Changing a minibinder against a putative Clostridium transcription regulator

The target is a putative transcription regulator from Clostridium, possibly one domain of it: MFSLGVIIMAKLIENPKDMIFQSAKSIAKSKGIDKVNIRLVAKDCGIAVGTIYNYFPQKKDLIIAIIEDFWSGAFKEIRKHNAENKDFLAQVTSTYNCLSFYLSNFKENWIHQLSFLKADEKMAGRKKEDEYFENVYGIIVRAIENDPKISENIWDEEFTKEKFASFVFNNMLIMLRSDEKHIGFFIQCLKKILYSK

The starting minibinder is: DDDDDDDAAILLAFVVRNAVRALRSFDDDDGEVIKILESKLAFLSFVARRFPNKKFKKAAKPLRRFLRRLIKRYASDDDDDD

Folding the sequences together gives this model.
Amino acid sequence: MFSLGVIIMAKLIENPKDMIFQSAKSIAKSKGIDKVNIRLVAKDCGIAVGTIYNYFPQKKDLIIAIIEDFWSGAFKEIRKHNAENKDFLAQVTSTYNCLSFYLSNFKENWIHQLSFLKADEKMAGRKKEDEYFENVYGIIVRAIENDPKISENIWDEEFTKEKFASFVFNNMLIMLRSDEKHIGFFIQCLKKILYSK
Amino acid sequence: DDDDDDDAAILLAFVVRNAVRALRSFDDDDGEVIKILESKLAFLSFVARRFPNKKFKKAAKPLRRFLRRLIKRYASDDDDDD
Repeated sequence: MFSLGVIIMAKLIENPKDMIFQSAKSIAKSKGIDKVNIRLVAKDCGIAVGTIYNYFPQKKDLIIAIIEDFWSGAFKEIRKHNAENKDFLAQVTSTYNCLSFYLSNFKENWIHQLSFLKADEKMAGRKKEDEYFENVYGIIVRAIENDPKISENIWDEEFTKEKFASFVFNNMLIMLRSDEKHIGFFIQCLKKILYSK
Repeated sequence: DDDDDDDAAILLAFVVRNAVRALRSFDDDDGEVIKILESKLAFLSFVARRFPNKKFKKAAKPLRRFLRRLIKRYASDDDDDD
């Protein structure tokens, strides 16, 4: 049963789960996702560890929430930015710039930081990311299909839109993990593949 | 054909540069590294077909062989620490 003190704390914190999450996100941004732990979050929030366990039973639940917040926010902006754009290369550029901007809020690229997690936490984080990666593949394939400048004659059994989309996304991931800020060279390569000759 | 040679050099440099980055960035996840290296291998094959440039095909052949060996090495390496 909650007391008057809990009611006062609820007034200071509109949503206790959100307060806990924002603390964990702040720690991930400034110190690294591997530095997120229940005790540090509890101390930062000024609440008991037991209270955090009511919302996030394990550290991996905080990790998953941070990953979900990042990809959900980034994809919302990507969809908004690309909604009426039929230029595939512009959409790849916009997608990359949006992802790069969201990652720049972390001390080190958090995609790289996942390697420092314990095995079960790393597995859970990668699994959540895979759900969002399927959405990225779909966005890229749709961008290819909607660009009238891309000839249908270049696709075949060995060079499919899906394989090309996978190539594009995997290269973006590499560049994001390397903290590459400018993708002009990659776009130049894609242009030569899609539009030359 | 000078533009084609420059394009081939640019594409090869990109593949090499990004393969090195992949090894440095994803060395903690052999499955992910394998996917990325397979993507590079597929890319080289597609460029060779798209750009019938003799210099590109000649230079890309040993690179494809190297990537295949690297993929095999990661697939057989079961030292995952932790």

All structures and outcomes here are computed, with predicted complexes judged at their interface, and none is measured.

The first mutant makes K35L, K40L and F46E in the binder's second helix. The starting design has no reliable placement on the target, so the old residues have no known partners. The mutant ranks about the same, equally unplaced, and the start remains the parent.

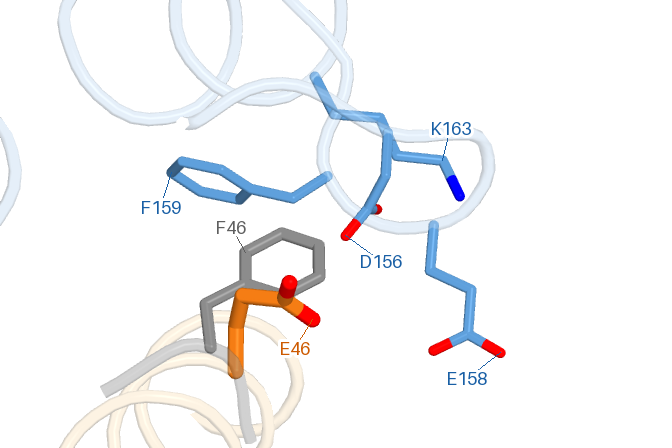
F46E near target Asp156, Glu158, Phe159 and Lys163, with the old side chain gray, the new one orange and target residues blue. Each close-up shows one of several predicted models, with close polar atoms joined by dashes; the description keeps to bonds found in a majority of the models.

D4E and L11H in the first helix come with R50I in the second, again with no contacts to go on. This mutant ranks worse. Its position is uncertain too, so the structure offers no explanation.

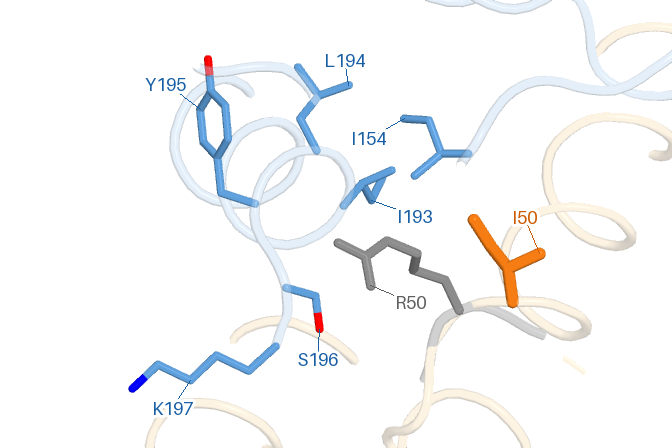
R50I with target Ile154, Ile193 and Ser196.

D7G puts a glycine in the first helix, and F26L shrinks a loop residue of the still unplaced parent. The calculation disfavors the pair. Glycine can loosen a helix, but without a dependable complex that is a guess.

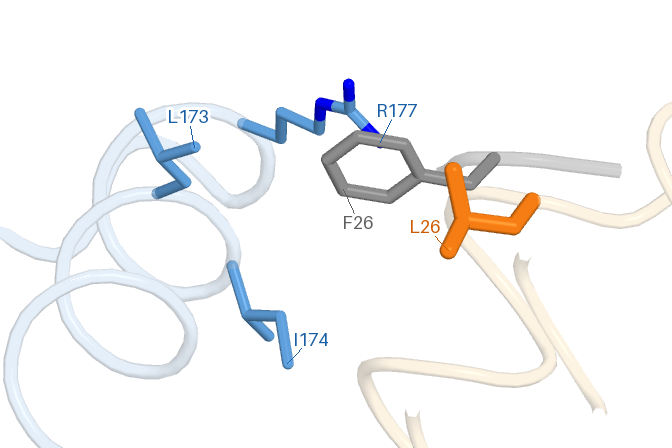
F26L with target Leu173, Ile174 and Arg177.

A22Y and S39W add an aromatic ring to each of those helices, while F46K removes one; none of these sites has an established partner. The result is inferior by the score, and the binder's location stays unresolved.

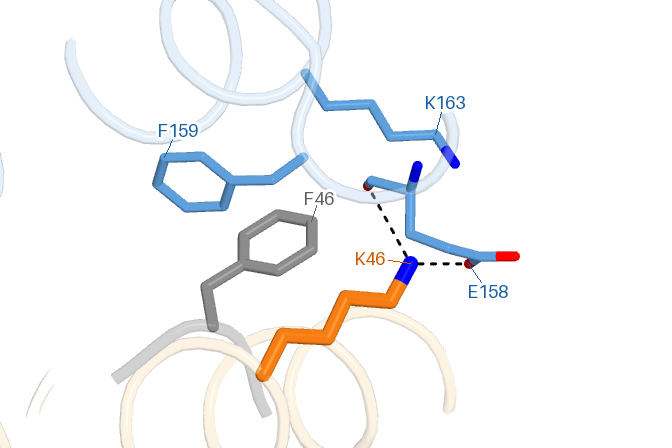
F46K with target Glu158, Phe159 and Lys163.

I10R adds a charge to the first helix and K40Q takes one from the second, also at sites without defined contacts. This mutant is predicted to strengthen binding greatly and becomes the parent. The binder now docks convincingly, with Arg10 against target Phe185 and Gln40 hydrogen-bonded to target Asn171. A neutral amide may suit that largely hydrophobic neighborhood better than lysine, though the two changes cannot be separated.

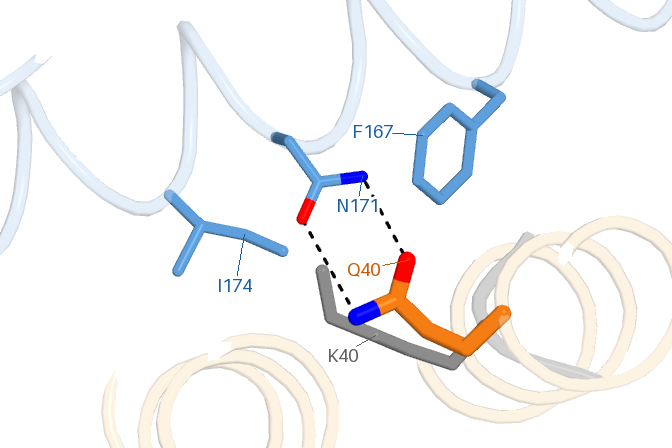
K40Q with target Phe167, Asn171 and Ile174.

From this parent, F46E replaces a ring resting on target Phe159 and Ile193, and P52D alters a loop residue with no lasting contact. The mutant ranks far worse. Glu46 keeps Phe159 but loses Ile193, and binder Arg49 loses its salt bridge to target Glu158. A carboxylate is probably costly in this greasy patch, a cost that would not have shown before the binder docked.

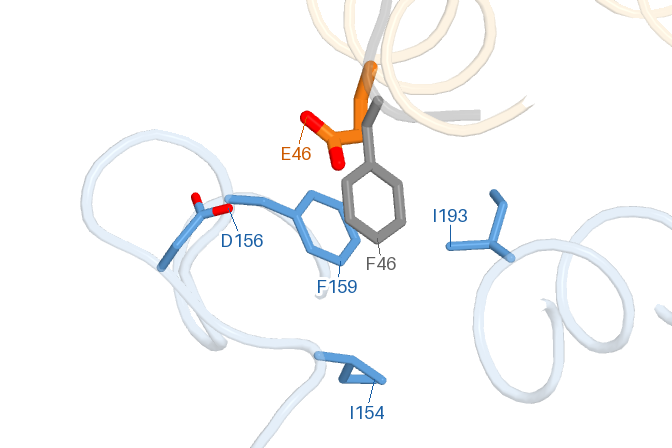
F46E with target Ile154, Asp156, Phe159 and Ile193.

R21Q removes an arginine that lies on target Ile174 and Ser178 and pairs with Glu180; D28E lengthens a loop aspartate paired with target Lys122. Together they are predicted to weaken binding sharply. Glu28 keeps its salt bridge, but Gln21 retains only Ile174, making the lost reach and charge at 21 the likelier cause.

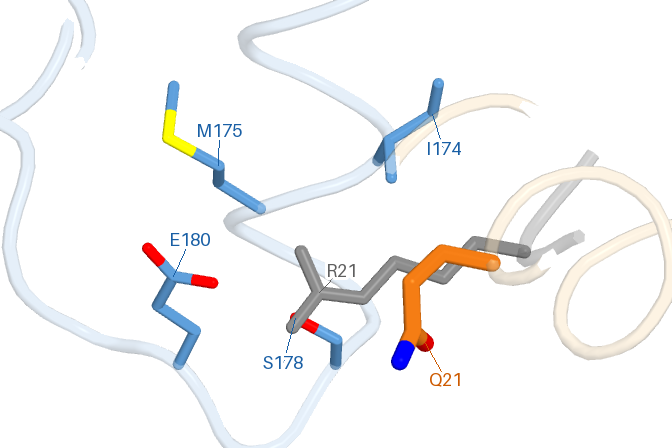
R21Q with target Ile174, Ser178 and Glu180.

R21Q and F46E return, changing the side chains that meet target Glu180 and Ile193, now with E32F at a second-helix site lacking a steady partner. The calculation strongly disfavors them. Phe32 finds target Leu173, but the Glu180 bridge is gone and Glu46 sits near the like-charged target Asp156. Those liabilities could mask any benefit from the new ring.

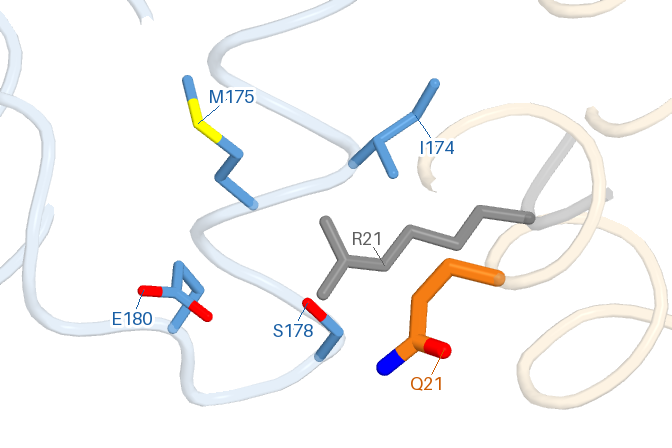
R21Q with target Ile174, Met175, Ser178 and Glu180.

R21Y replaces the same Glu180 partner, and R50L replaces an arginine that leans on target Ile154 and hydrogen-bonds to the backbone of Ile193 and Ser196. This mutant is far inferior by the score. Tyr21 packs against target Ile174 and Arg177, Leu50 against Ile154 and Ile193, and the binder shifts. New salt bridges elsewhere apparently cannot replace the polar anchoring of these arginines.

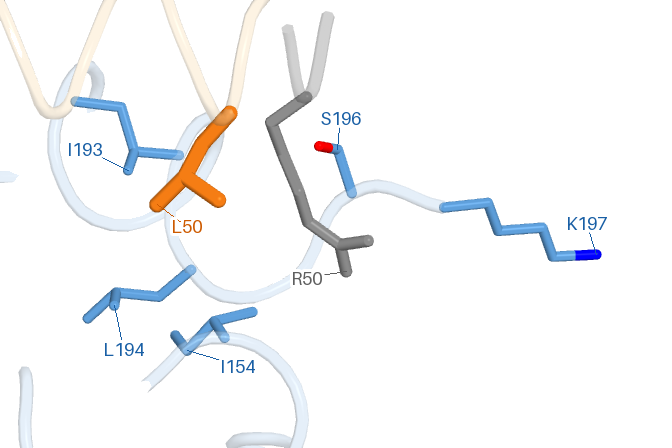
R50L with target Ile154, Ile193 and Ser196.

D4N changes a residue with no regular partner, F46L trims the ring on target Phe159 and Ile193, and R49I removes salt bridges to target Asp156 and Glu158. Predicted binding weakens greatly. Leu46 holds only Phe159, and Ile49 makes no stable contact. Hydrophobicity alone may be insufficient at 46, although the missing charge at 49 could explain the drop too.

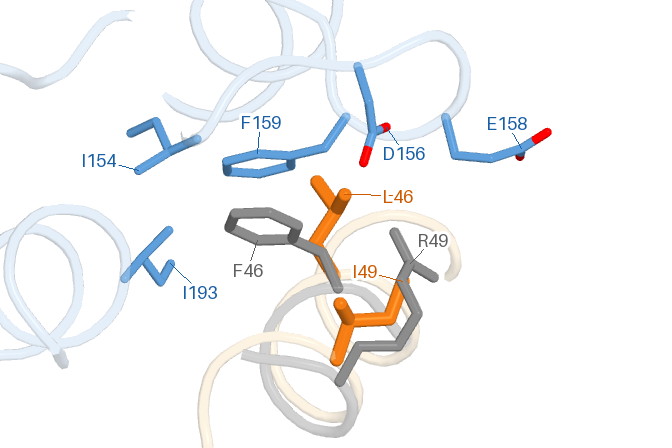
F46L and R49I with target Asp156, Glu158, Phe159 and Ile193.

R10I undoes the arginine on target Phe185, F43Y adds a hydroxyl to a ring among target Phe159, Phe167 and Ile193, and V47A shortens another neighbor of Ile193. The mutant ranks worse. Ile10 merely grazes the target, Tyr43 loses Phe159, and Ala47 still meets Ile193. Looser packing is a plausible reason, with no single change clearly responsible.

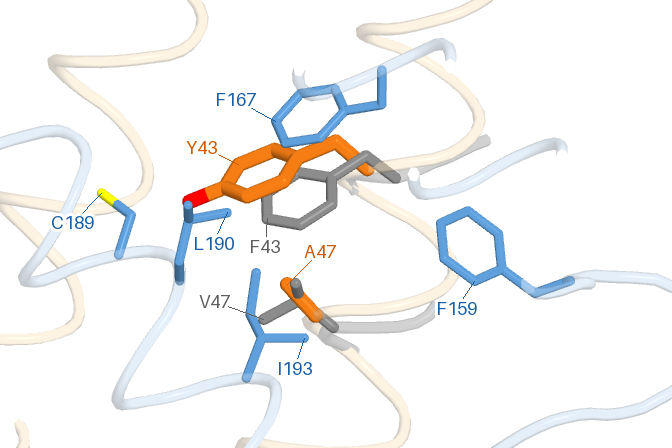
F43Y and V47A with target Phe159, Phe167, Cys189 and Ile193.

N18T alters an asparagine that hydrogen-bonds to target Asn171 and touches Ile174, while R49I again removes the partner of target Asp156 and Glu158. The pair is heavily disfavored by the calculation. Thr18 preserves both contacts, whereas Ile49 has none to speak of, which points toward the lost salt bridges.

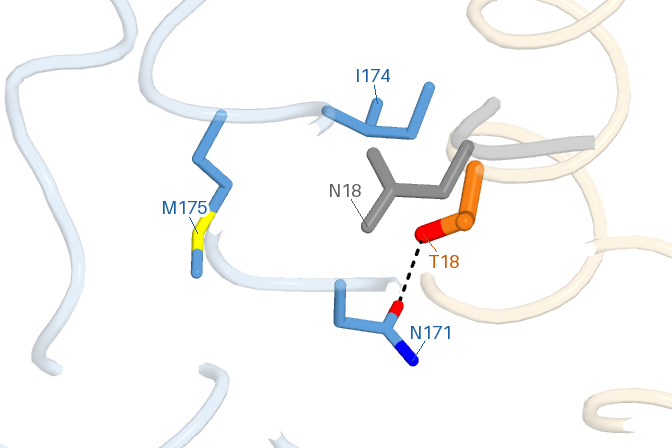
N18T with target Asn171, Ile174 and Met175.

R10K swaps the basic residue on target Phe185, F46Q replaces the ring on target Phe159 and Ile193, and K54P puts proline at a third-helix site without a consistent contact. This combination ranks much worse. Lys10 stays on Phe185, and Gln46 hydrogen-bonds to the backbone of target Glu158 and Phe159 but leaves Ile193. Those bonds seem a poor substitute for aromatic packing, and proline may also disturb its helix.

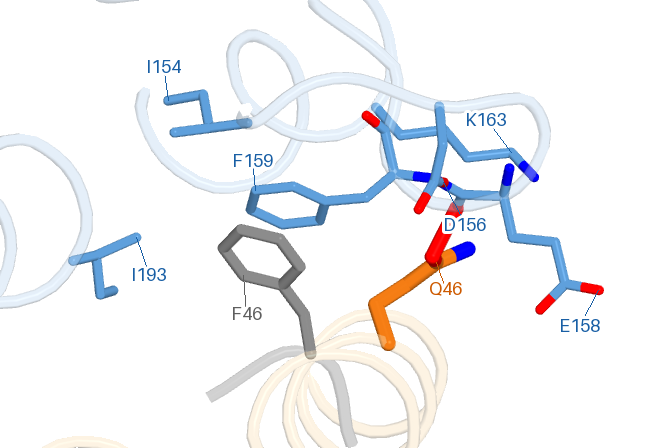
F46Q with target Glu158, Phe159, Lys163 and Ile193.

D7R reverses a charge paired with target Lys192, and N18H enlarges the residue touching target Asn171 and Ile174. They are predicted to weaken binding. His18 keeps the hydrogen bond and adds target Met175, but Arg7 brings positive charge next to Lys192. Repulsion in place of attraction is the simplest reading.

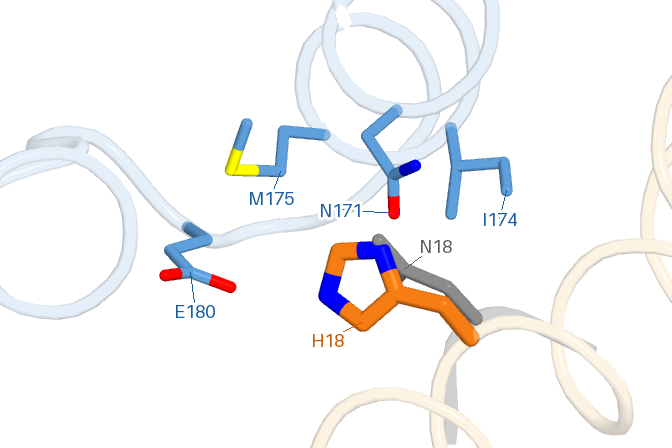
N18H with target Asn171, Ile174 and Met175.

Q40E charges the amide bonded to target Asn171, while R49Q neutralizes the arginine bridging target Asp156 and Glu158. The mutant is inferior by the score. Glu40 keeps the hydrogen bond, and Gln49 only brushes Glu158. The loss fits a need for positive charge at 49, though partly burying an acid at 40 might contribute.

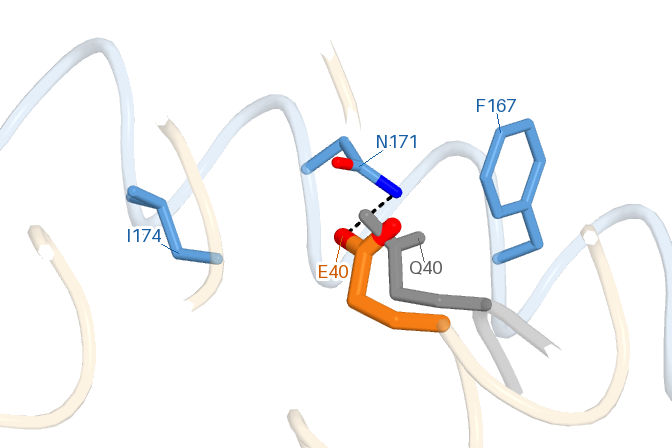
Q40E with target Phe167, Asn171 and Ile174.

I36L reshapes a side chain lying on target Asn170 and Ile174, and S45A removes a hydroxyl with no fixed partner. The ranking is essentially unchanged, and the parent stays. Leu36 keeps the same neighbors and Ala45 touches target Phe159, so both sites appear to tolerate these conservative swaps.

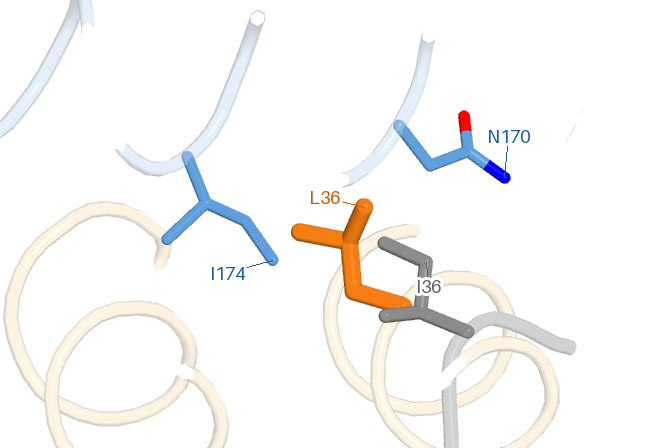
I36L with target Asn170 and Ile174.

S25D changes a serine that rests on target Arg177 and makes a backbone hydrogen bond with it, and E32F is tried again at its unengaged site. The calculation favors this mutant, which becomes the parent. Asp25 keeps both interactions, Phe32 packs against target Leu173, and binder Asp29 gains a salt bridge to target Arg126. Covering the leucine and placing an acid near Arg177 could both help.

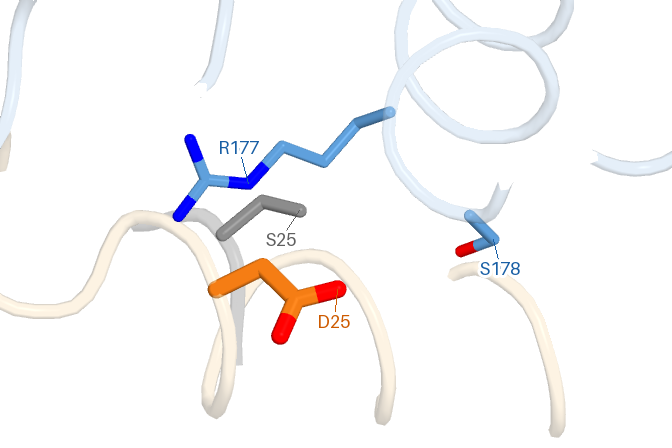
S25D with target Arg177 and Ser178.

On that background, I36L revisits the contact with target Asn170 and Ile174, A42D replaces an alanine on target Phe159, and F51V shrinks a loop residue that scarcely reaches target Lys192. The mutant ranks better and is kept. Leu36 holds its contacts, Asp42 lies against target Phe167, and Val51 packs on Lys192, while binder Phe43 gains target Phe186 and Cys189. Since I36L made no evident difference alongside S45A, the other two may matter more, perhaps by reseating the helix; the contacts do not explain why an acid suits 42.

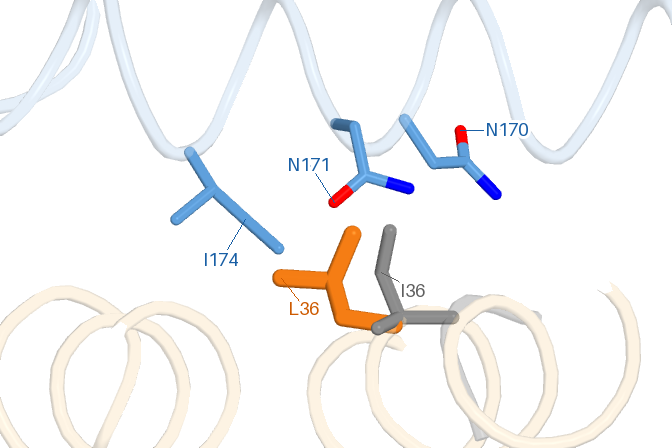
I36L with target Asn170, Asn171 and Ile174.

This is the best design overall, carrying I10R, S25D, E32F, I36L, K40Q, A42D and F51V. It ranks far above the start and has a confidently predicted interface: DDDDDDDAARLLAFVVRNAVRALRDFDDDDGFVIKLLESQLDFLSFVARRVPNKKFKKAAKPLRRFLRRLIKRYASDDDDDD

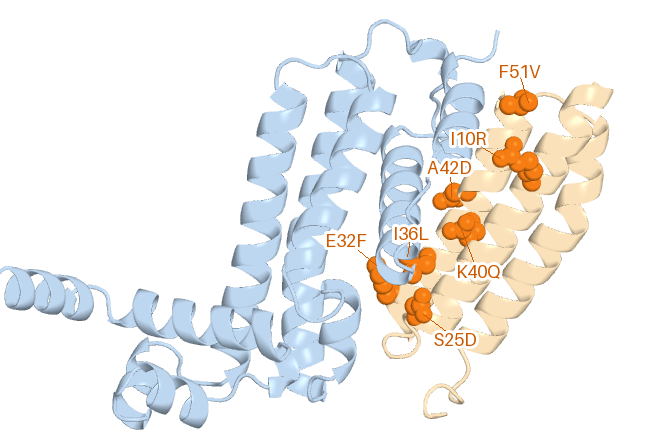
The whole final complex, with the target pale blue, the binder pale orange and side chains that differ from the start as orange spheres.

The predictions favor a hydrophobic center with complementary charges around it. Binder Phe43 and Phe46 cover the patch formed by target Phe159, Phe167 and Ile193, and every mutant of the docked binder that replaces either ranks lower, though always with other changes present. In the best model, binder Leu11 and Phe14 cover target Phe185, Phe32 sits on target Phe133 and Leu173, and isoleucine or leucine at 36 meets target Ile174. Target Asn171 takes hydrogen bonds from binder Asn18 and Gln40, the latter arriving with Arg10 when the binder first docks.

At the rim, the calculation prefers binder arginines at 21 for target Glu180, at 49 for the acidic loop around target Asp156, and at 50 for the target backbone near Ile193. Binder acids at 7, 28 and 29 suit target Lys192, Lys122 and Arg126. The predictions argue against a smaller or polar residue at 46, a positive charge facing Lys192, and exchanging those rim arginines for neutral side chains, even ones that still pack.